The surface this nanobody covered on its target, an ADP-ribosyl-(dinitrogen reductase) hydrolase from Pseudomonadota, consisted of one face of a helix, the N-terminal strand, part of another strand and some nearby loop residues. All structures and outcomes here were computed predictions, and none was checked by experiment.

Target sequence: MALVISTKIMAKLKDKHCVTKTEVLQCFSNINGEFLIDSREEHQTDPPSQWFIAETDQGRKLKVVFVFKDGDFFLKTAYPANSTEISIYKNKAQ

Starting nanobody sequence: EVQLVESGGGVVQPGGSLRLSCAASGFTLSNYNVYWYRQAAGIERELIASIVLRGLKIYVDSVKGRFTISRDNSENTMYLQMNSLRAEDTGLYYCAAHDRNARTGEPSTYWGQGTLVTVSS

A model of the two together, with the target as the first chain:
Amino acid sequence: MALVISTKIMAKLKDKHCVTKTEVLQCFSNINGEFLIDSREEHQTDPPSQWFIAETDQGRKLKVVFVFKDGDFFLKTAYPANSTEISIYKNKAQ
Amino acid sequence: EVQLVESGGGVVQPGGSLRLSCAASGFTLSNYNVYWYRQAAGIERELIASIVLRGLKIYVDSVKGRFTISRDNSENTMYLQMNSLRAEDTGLYYCAAHDRNARTGEPSTYWGQGTLVTVSS
């Protein structure tokens, strides 16, 4: 499996969220729970967007949003999770 | 004494192969997330391959299909098989092991010292 990040997404992670590719890959390595499907109408796609919350190796909690396609993870966004998102993930996926 | 010791780095032509080894002592590697990082000149160290505790292997897209991370629990050793090497693969390669449950006052990640890989014609 690979983590695929386009040039456009990489720029957004750096400039808007201050998140590195290494941090995102660490989150995939540290996941403790299920992936949740983003079921909102404006985000219904084929394949669907999925998300999770995990820590980087340094303890930073990130929300990671991706599409799983052709055996690989295609990143849509990643950013520091807020307390509401953390609570939702804990209740629904852990 | 916790140690990670890399070996297998060297000079190789484009298209060639190398196998890196990382021997762990002082802890049991199968209880950790295990990683290979690389650092090219002027660039921050980047995670390129991992094995999570349940055995799932995850790569950055630039190395998928060319590099294979593996772990031999009986030898307490992890490996990186690098095939179809390119000039952009040149750099220092570090193994690392991360303890998701590290106690206060203990390092959460152990690092090797690095082994140099040079891909040039």
């Amino acid at each position: 499996m690979a983590l695929v990040i386009s040039t456009k997404i990489m720029a957004k992670l750096k400039d808007k969220h201050c998140v590195t590719k290494t941090e995102v890959l660490q989150c995939f390595s540290n996941i403790n729970g299920e992936f949740l499907i983003d079921s909102r109408e404006e985000h219904q796609t084929d394949p669907p967007s999925q998300w999770f919350i995990a820590e980087t190796d340094q303890g930073r909690k990130l929300k990671v949003v991706f599409v799983f396609k052709d055996g690989d993870f295609f990143l849509k966004t990643a950013y520091p999770a807020n307390s509401t998102e953390i609570s939702i993930y804990k209740n629904k996926a852990q | 004494e916790v140690q990670l010791v890399e070996s297998g780095g060297g000079v190789v032509q484009p298209g060639g192969s190398l196998r890196l080894s990382c021997a762990a002592s002082g802890f049991t590697l199968s209880n950790y997330n295990v990683y290979w990082y690389r650092q090219a000149a002027g660039i921050e160290r980047e995670l390129i391959a991992s094995i999570v505790l349940r055995g799932l292997k995850i790569y950055v897209d630039s190395v998928k299909g060319r590099f294979t991370i593996s772990r031999d629990n009986s030898e307490n050793t992890m490996y990186l098989q690098m095939n179809s090497l390119r000039a952009e693969d040149t750099g220092l390669y570090y193994c690392a092991a991360h303890d998701r449950n590290a106690r206060t006052g203990e390092p959460s990640t152990y690092w090797g010292q690095g082994t140099l890989v040079t891909v040039s014609s």

Numbering runs sequentially along each chain and follows no antibody scheme. In the starting model, the target helix from Thr22 to Asn30 lay against the binder's CDR1, CDR2 and framework residues Tyr37 and Leu47. The binder's backbone at Tyr59 and Asp61 paired with the target's N-terminal strand, while binder Tyr35 and His98 met target Asp57. Each variant was made from, and compared with, the best design at that point, called the parent.

The p.Thr109His variant, in CDR3, gave a large predicted loss of affinity. The binder's threonine had only grazed target Asp57, yet with histidine the complex could no longer be modelled reliably. A bulky ring may have fitted poorly where a small, branched side chain had been, but so light a contact did not explain the size of the loss.

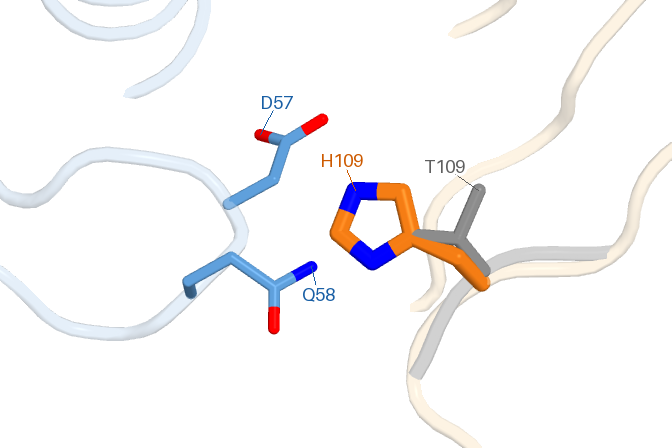
Close-up of p.Thr109His laid onto the parent's pose, with the old side chain in gray, the new one in orange and target Asp57 and Gln58 in blue. These views use one predicted model apiece and draw its polar contacts as dashes; the text follows the consensus of the predictions, so the two can differ.

The p.His98Asn variant was expected to bind far less avidly than the parent. In CDR3, His98 had rested against target Asp57, and the asparagine form had no dependable binding geometry. Asparagine can mimic some of histidine's hydrogen bonding, so the result suggested that the ring's size and shape mattered as well as its polarity.

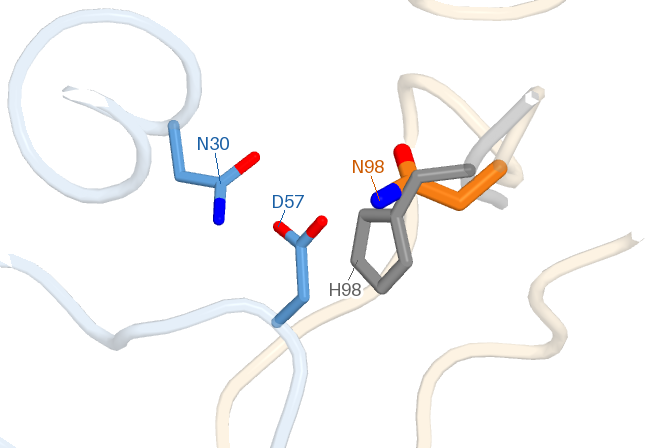
The p.His98Asn mutation on the parent's pose, with target Asn30 and Asp57.

Against the target, the p.His98Arg form performed far worse than the parent in the predictions. Arginine might look like a natural partner for target Asp57, but the histidine's contact gave way to an uncertain placement of the whole binder. With both a smaller amide and a longer cation failing, a close steric fit seemed the likeliest requirement.

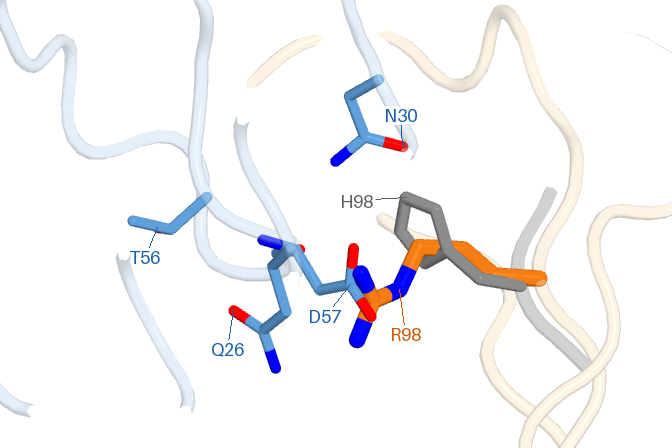
The p.His98Arg mutation on the parent's pose, with target Gln26, Asn30, Thr56 and Asp57.

For p.Tyr59Trp, in CDR2, the predicted outcome was a large loss of affinity. The binder's tyrosine had formed backbone-to-backbone hydrogen bonds with target Met1 and Leu3, whereas tryptophan yielded no trustworthy complex. Tryptophan has the same backbone groups, so its larger ring may have disturbed the local structure that lined them up.

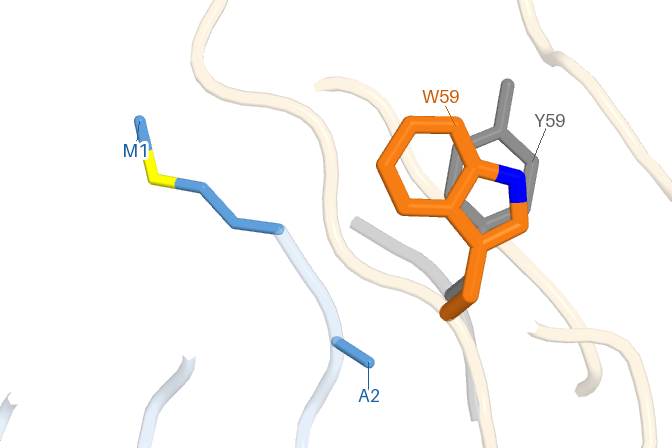
The p.Tyr59Trp mutation beside target Met1 and Ala2.

The p.Arg103Leu variant was predicted to bind much less tightly than the parent. This CDR3 arginine had no persistent contact with the target, yet the leucine form could not be placed with confidence. The contacts offered no explanation, although an effect on the loop's conformation was possible.

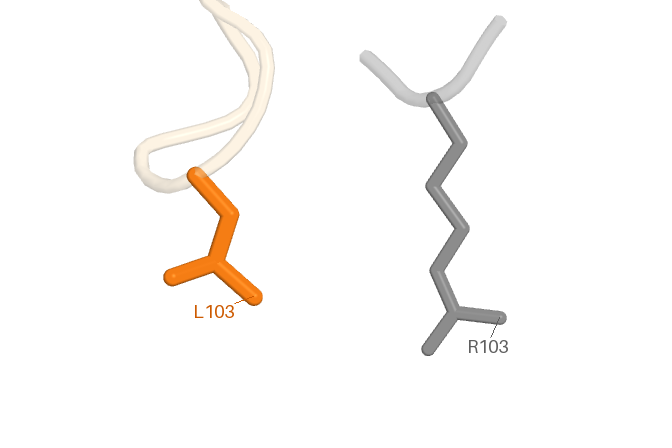
The p.Arg103Leu mutation on the parent's pose, with no target residue near enough to draw.

The p.Tyr59Glu form performed worse than the parent in the model. Glutamate kept the backbone hydrogen bonds to target Met1 and Leu3, so those bonds did not account for the drop. Taken with the tryptophan result, this suggested that tyrosine's side chain helped support the paired strand in a way that neither a larger ring nor a flexible acid matched.

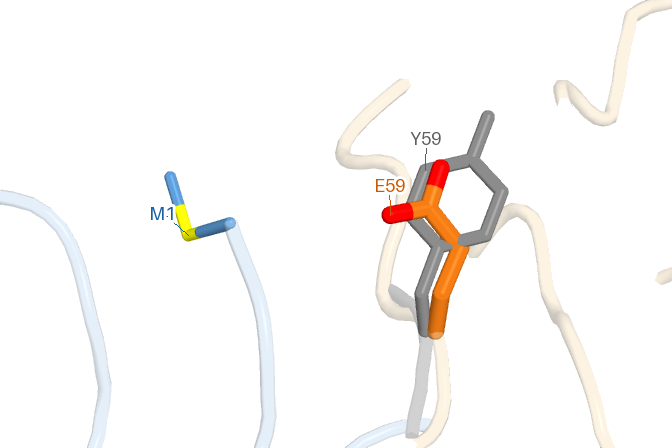
The p.Tyr59Glu mutation beside target Met1.

For p.Lys57Ile, in CDR2, the prediction was a gain of affinity, and this variant became the parent. Both the binder's lysine and its replacement only brushed target Met1, so no new contact explained the gain. Isoleucine's branched side chain favors an extended backbone and may have steadied the segment leading into binder Tyr59.

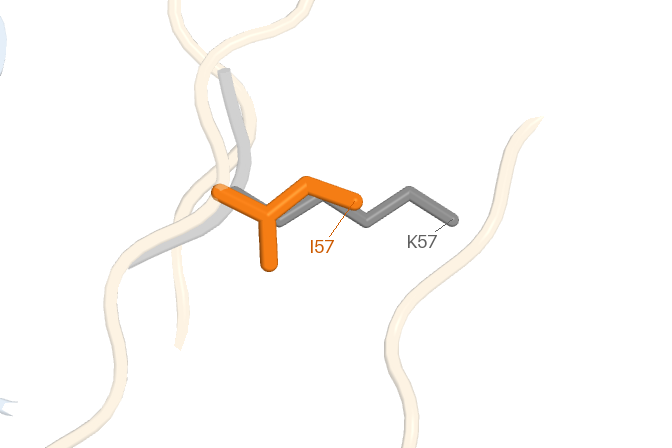
The p.Lys57Ile mutation, with no target residue close enough to show.

The p.Asn31Ser variant was expected to bind about as well as the parent and was not kept. Neither side chain at this CDR1 position made lasting contact with the target, consistent with a harmless exchange of small polar residues outside the interface.

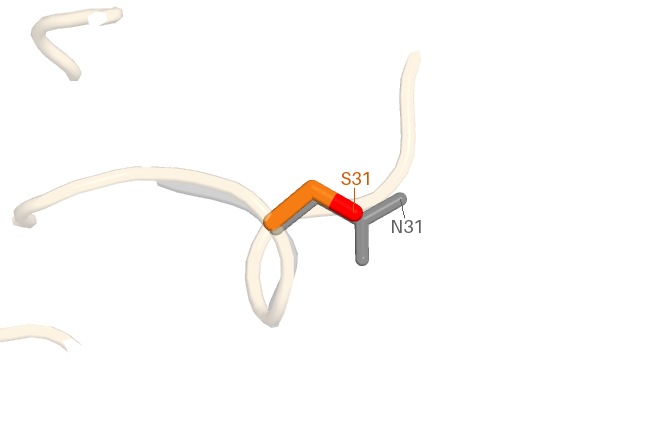
The p.Asn31Ser mutation, with no target residue within drawing range.

The p.Leu53Arg form performed on a par with the parent in the predictions, so leucine stayed. This CDR2 position engaged the target with neither residue, which probably explained why it tolerated a switch from a hydrophobic side chain to a charged one.

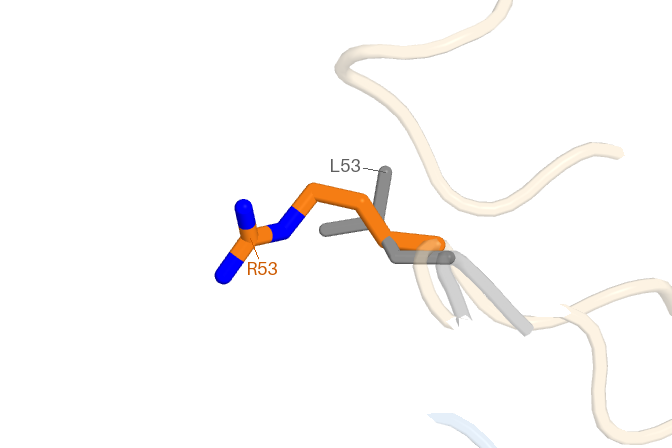
The p.Leu53Arg mutation, with no target residue near enough to appear.

For p.Asn33Gly, in CDR1, the computed outcome was a large loss of affinity. The binder's asparagine had lain against target Ser29 and hydrogen-bonded to both that residue's backbone and target Asn30. With glycine, no reliable bound arrangement emerged. Removing the side chain presumably took away a polar anchor on the helix and may also have loosened the binder's backbone.

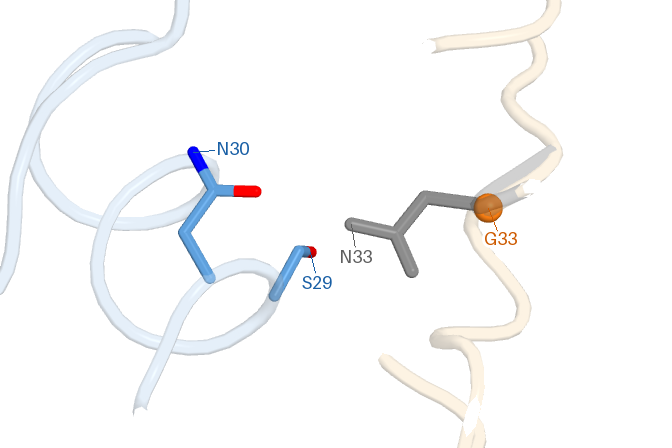
The p.Asn33Gly mutation on the parent's pose, with target Ser29 and Asn30.

The p.Arg54Gly variant was predicted to bind more avidly than the parent, and the mutation was carried forward with p.Lys57Ile. Neither arginine nor glycine held a steady contact with the target, leaving the gain unexplained by the interface itself. Glycine accepts backbone angles that strain other residues, so it may have relaxed the CDR2 turn.

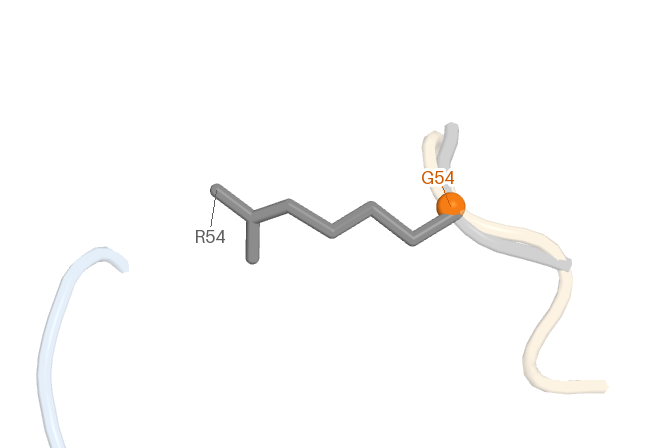
The p.Arg54Gly mutation, with no target residue close enough to draw.

Against the target, the p.Val52Ser form was computed to perform better than the parent and replaced it. Serine at this CDR2 position sat against target Ser29, as valine had, but the surrounding contacts shifted. Binder Tyr35 now also met target Ser29, and binder Leu56 reached target Phe28 and Phe73. In exchange, binder Ser50 lost its hydrogen bond to target Ser29, and binder Asp61 lost its backbone bond to target Leu3. The smaller side chain plausibly let the surfaces settle together, gaining packing that outweighed those bonds.

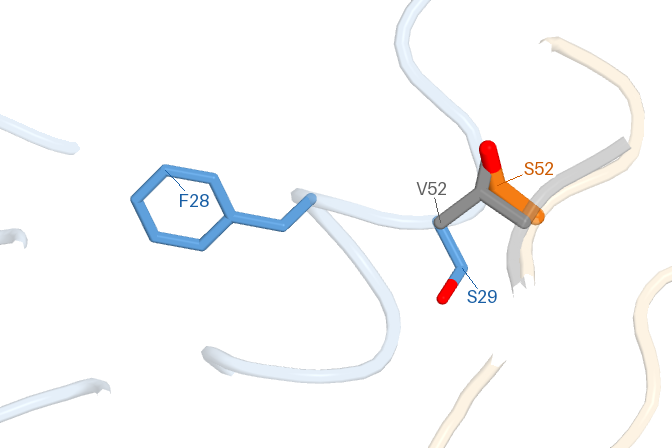
The p.Val52Ser mutation beside target Phe28 and Ser29.

When p.His98Arg was made on this updated parent, the predicted outcome was a large loss of affinity. The binder's histidine by now hydrogen-bonded to target Asp57 as well as resting against it, and arginine again left the docking uncertain. The repeat supported the view that an opposite charge could not substitute for the ring's fit.

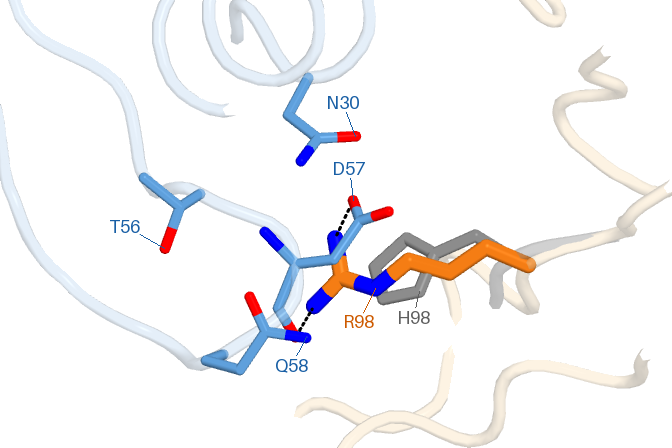
The p.His98Arg mutation with target Asn30, Thr56, Asp57 and Gln58.

The p.Arg100Ser variant was expected to bind about as tightly as the parent and was not retained. The CDR3 arginine had hydrogen-bonded to the backbone of target Asn30 and Ile31 and lain against Asn30 and Asn32, while serine merely skimmed Asn30. Those contacts apparently brought little net benefit, perhaps because ordering a long side chain and stripping its water cost about as much as they returned.

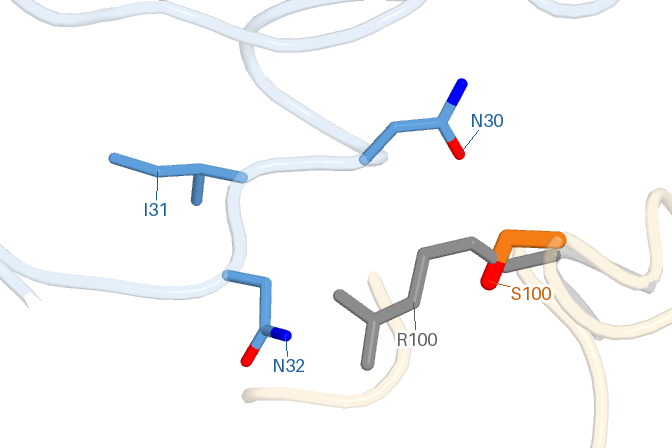
The p.Arg100Ser mutation with target Asn30, Ile31 and Asn32.

The p.Asn33Asp form performed far worse than the parent in the predictions. Aspartate lost the asparagine's hydrogen bonds to target Ser29 and Asn30 and kept only a faint touch on each. Binder Arg100 picked up a bond to the backbone of target Ser29, but binder Leu56 and Ile58 lost contact with target Phe28 and Ala2, respectively. Charged aspartate has nearly asparagine's shape but lacks its side-chain hydrogen-bond donor, as does glycine, which pointed to that donor as the important feature.

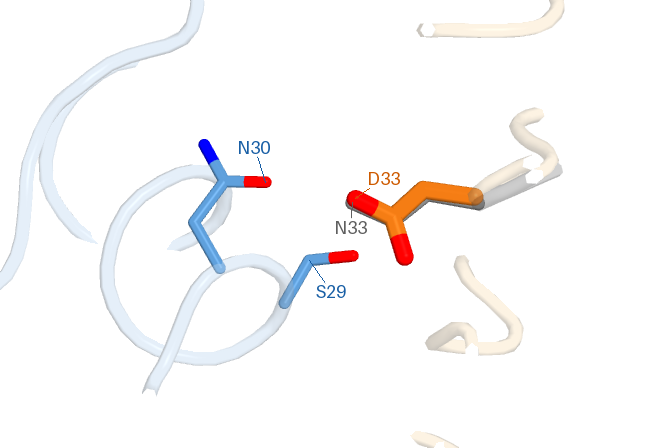
The p.Asn33Asp mutation beside target Ser29 and Asn30.

For p.Ile58Leu, in CDR2, the prediction was essentially no change in affinity, and isoleucine stayed. The binder's isoleucine had nestled against target Ala2, Leu25, Phe28 and Phe73. Leucine kept those partners and added target Met1 and Leu3. This hydrophobic patch seemed to accept either isomer, and touching more residues brought no evident advantage.

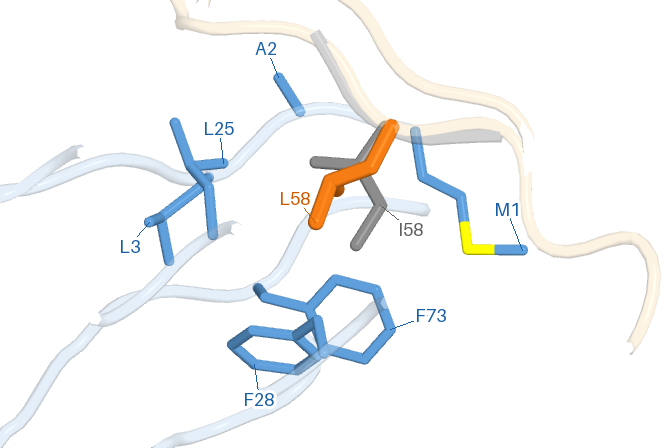
The p.Ile58Leu mutation with target Met1, Ala2, Leu3, Leu25, Phe28 and Phe73.

The best design overall was p.Val52Ser + p.Arg54Gly + p.Lys57Ile. It had a confidently modelled interface and was predicted to bind far better than the starting nanobody.

Final sequence: EVQLVESGGGVVQPGGSLRLSCAASGFTLSNYNVYWYRQAAGIERELIASISLGGLIIYVDSVKGRFTISRDNSENTMYLQMNSLRAEDTGLYYCAAHDRNARTGEPSTYWGQGTLVTVSS

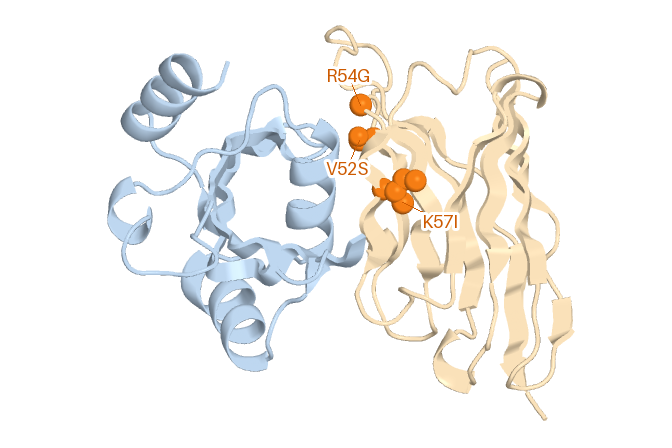
The whole final complex, with the target in pale blue, the binder in pale orange and the side chains that differ from the start as orange spheres.

Overall, the predictions favored a binder with closely fitted polar anchors: an amide at binder position 33 for target Ser29 and Asn30, and histidine at 98 for target Asp57. They also favored tyrosine at binder position 59, where the backbone paired with the target's N-terminal strand. Aliphatic side chains at binder positions 56 and 58 covered the patch around target Phe28 and Phe73. Binder Tyr35, Tyr37 and Leu47 contacted the helix, and binder Lys64 formed a salt bridge with target Asp72, although these residues and Leu56 were never varied.

In CDR2, the predictions preferred a small serine at 52, glycine at 54 and isoleucine at 57, while binder positions 31, 53 and 100 tolerated the replacements tried. They argued against removing the donor at 33, swapping the ring at 98 for an amide or a long cation, and putting a larger ring or an acid at 59. Leucine at 103 and histidine at 109 were also best avoided in these models, even though those CDR3 positions had made little or no contact with the target.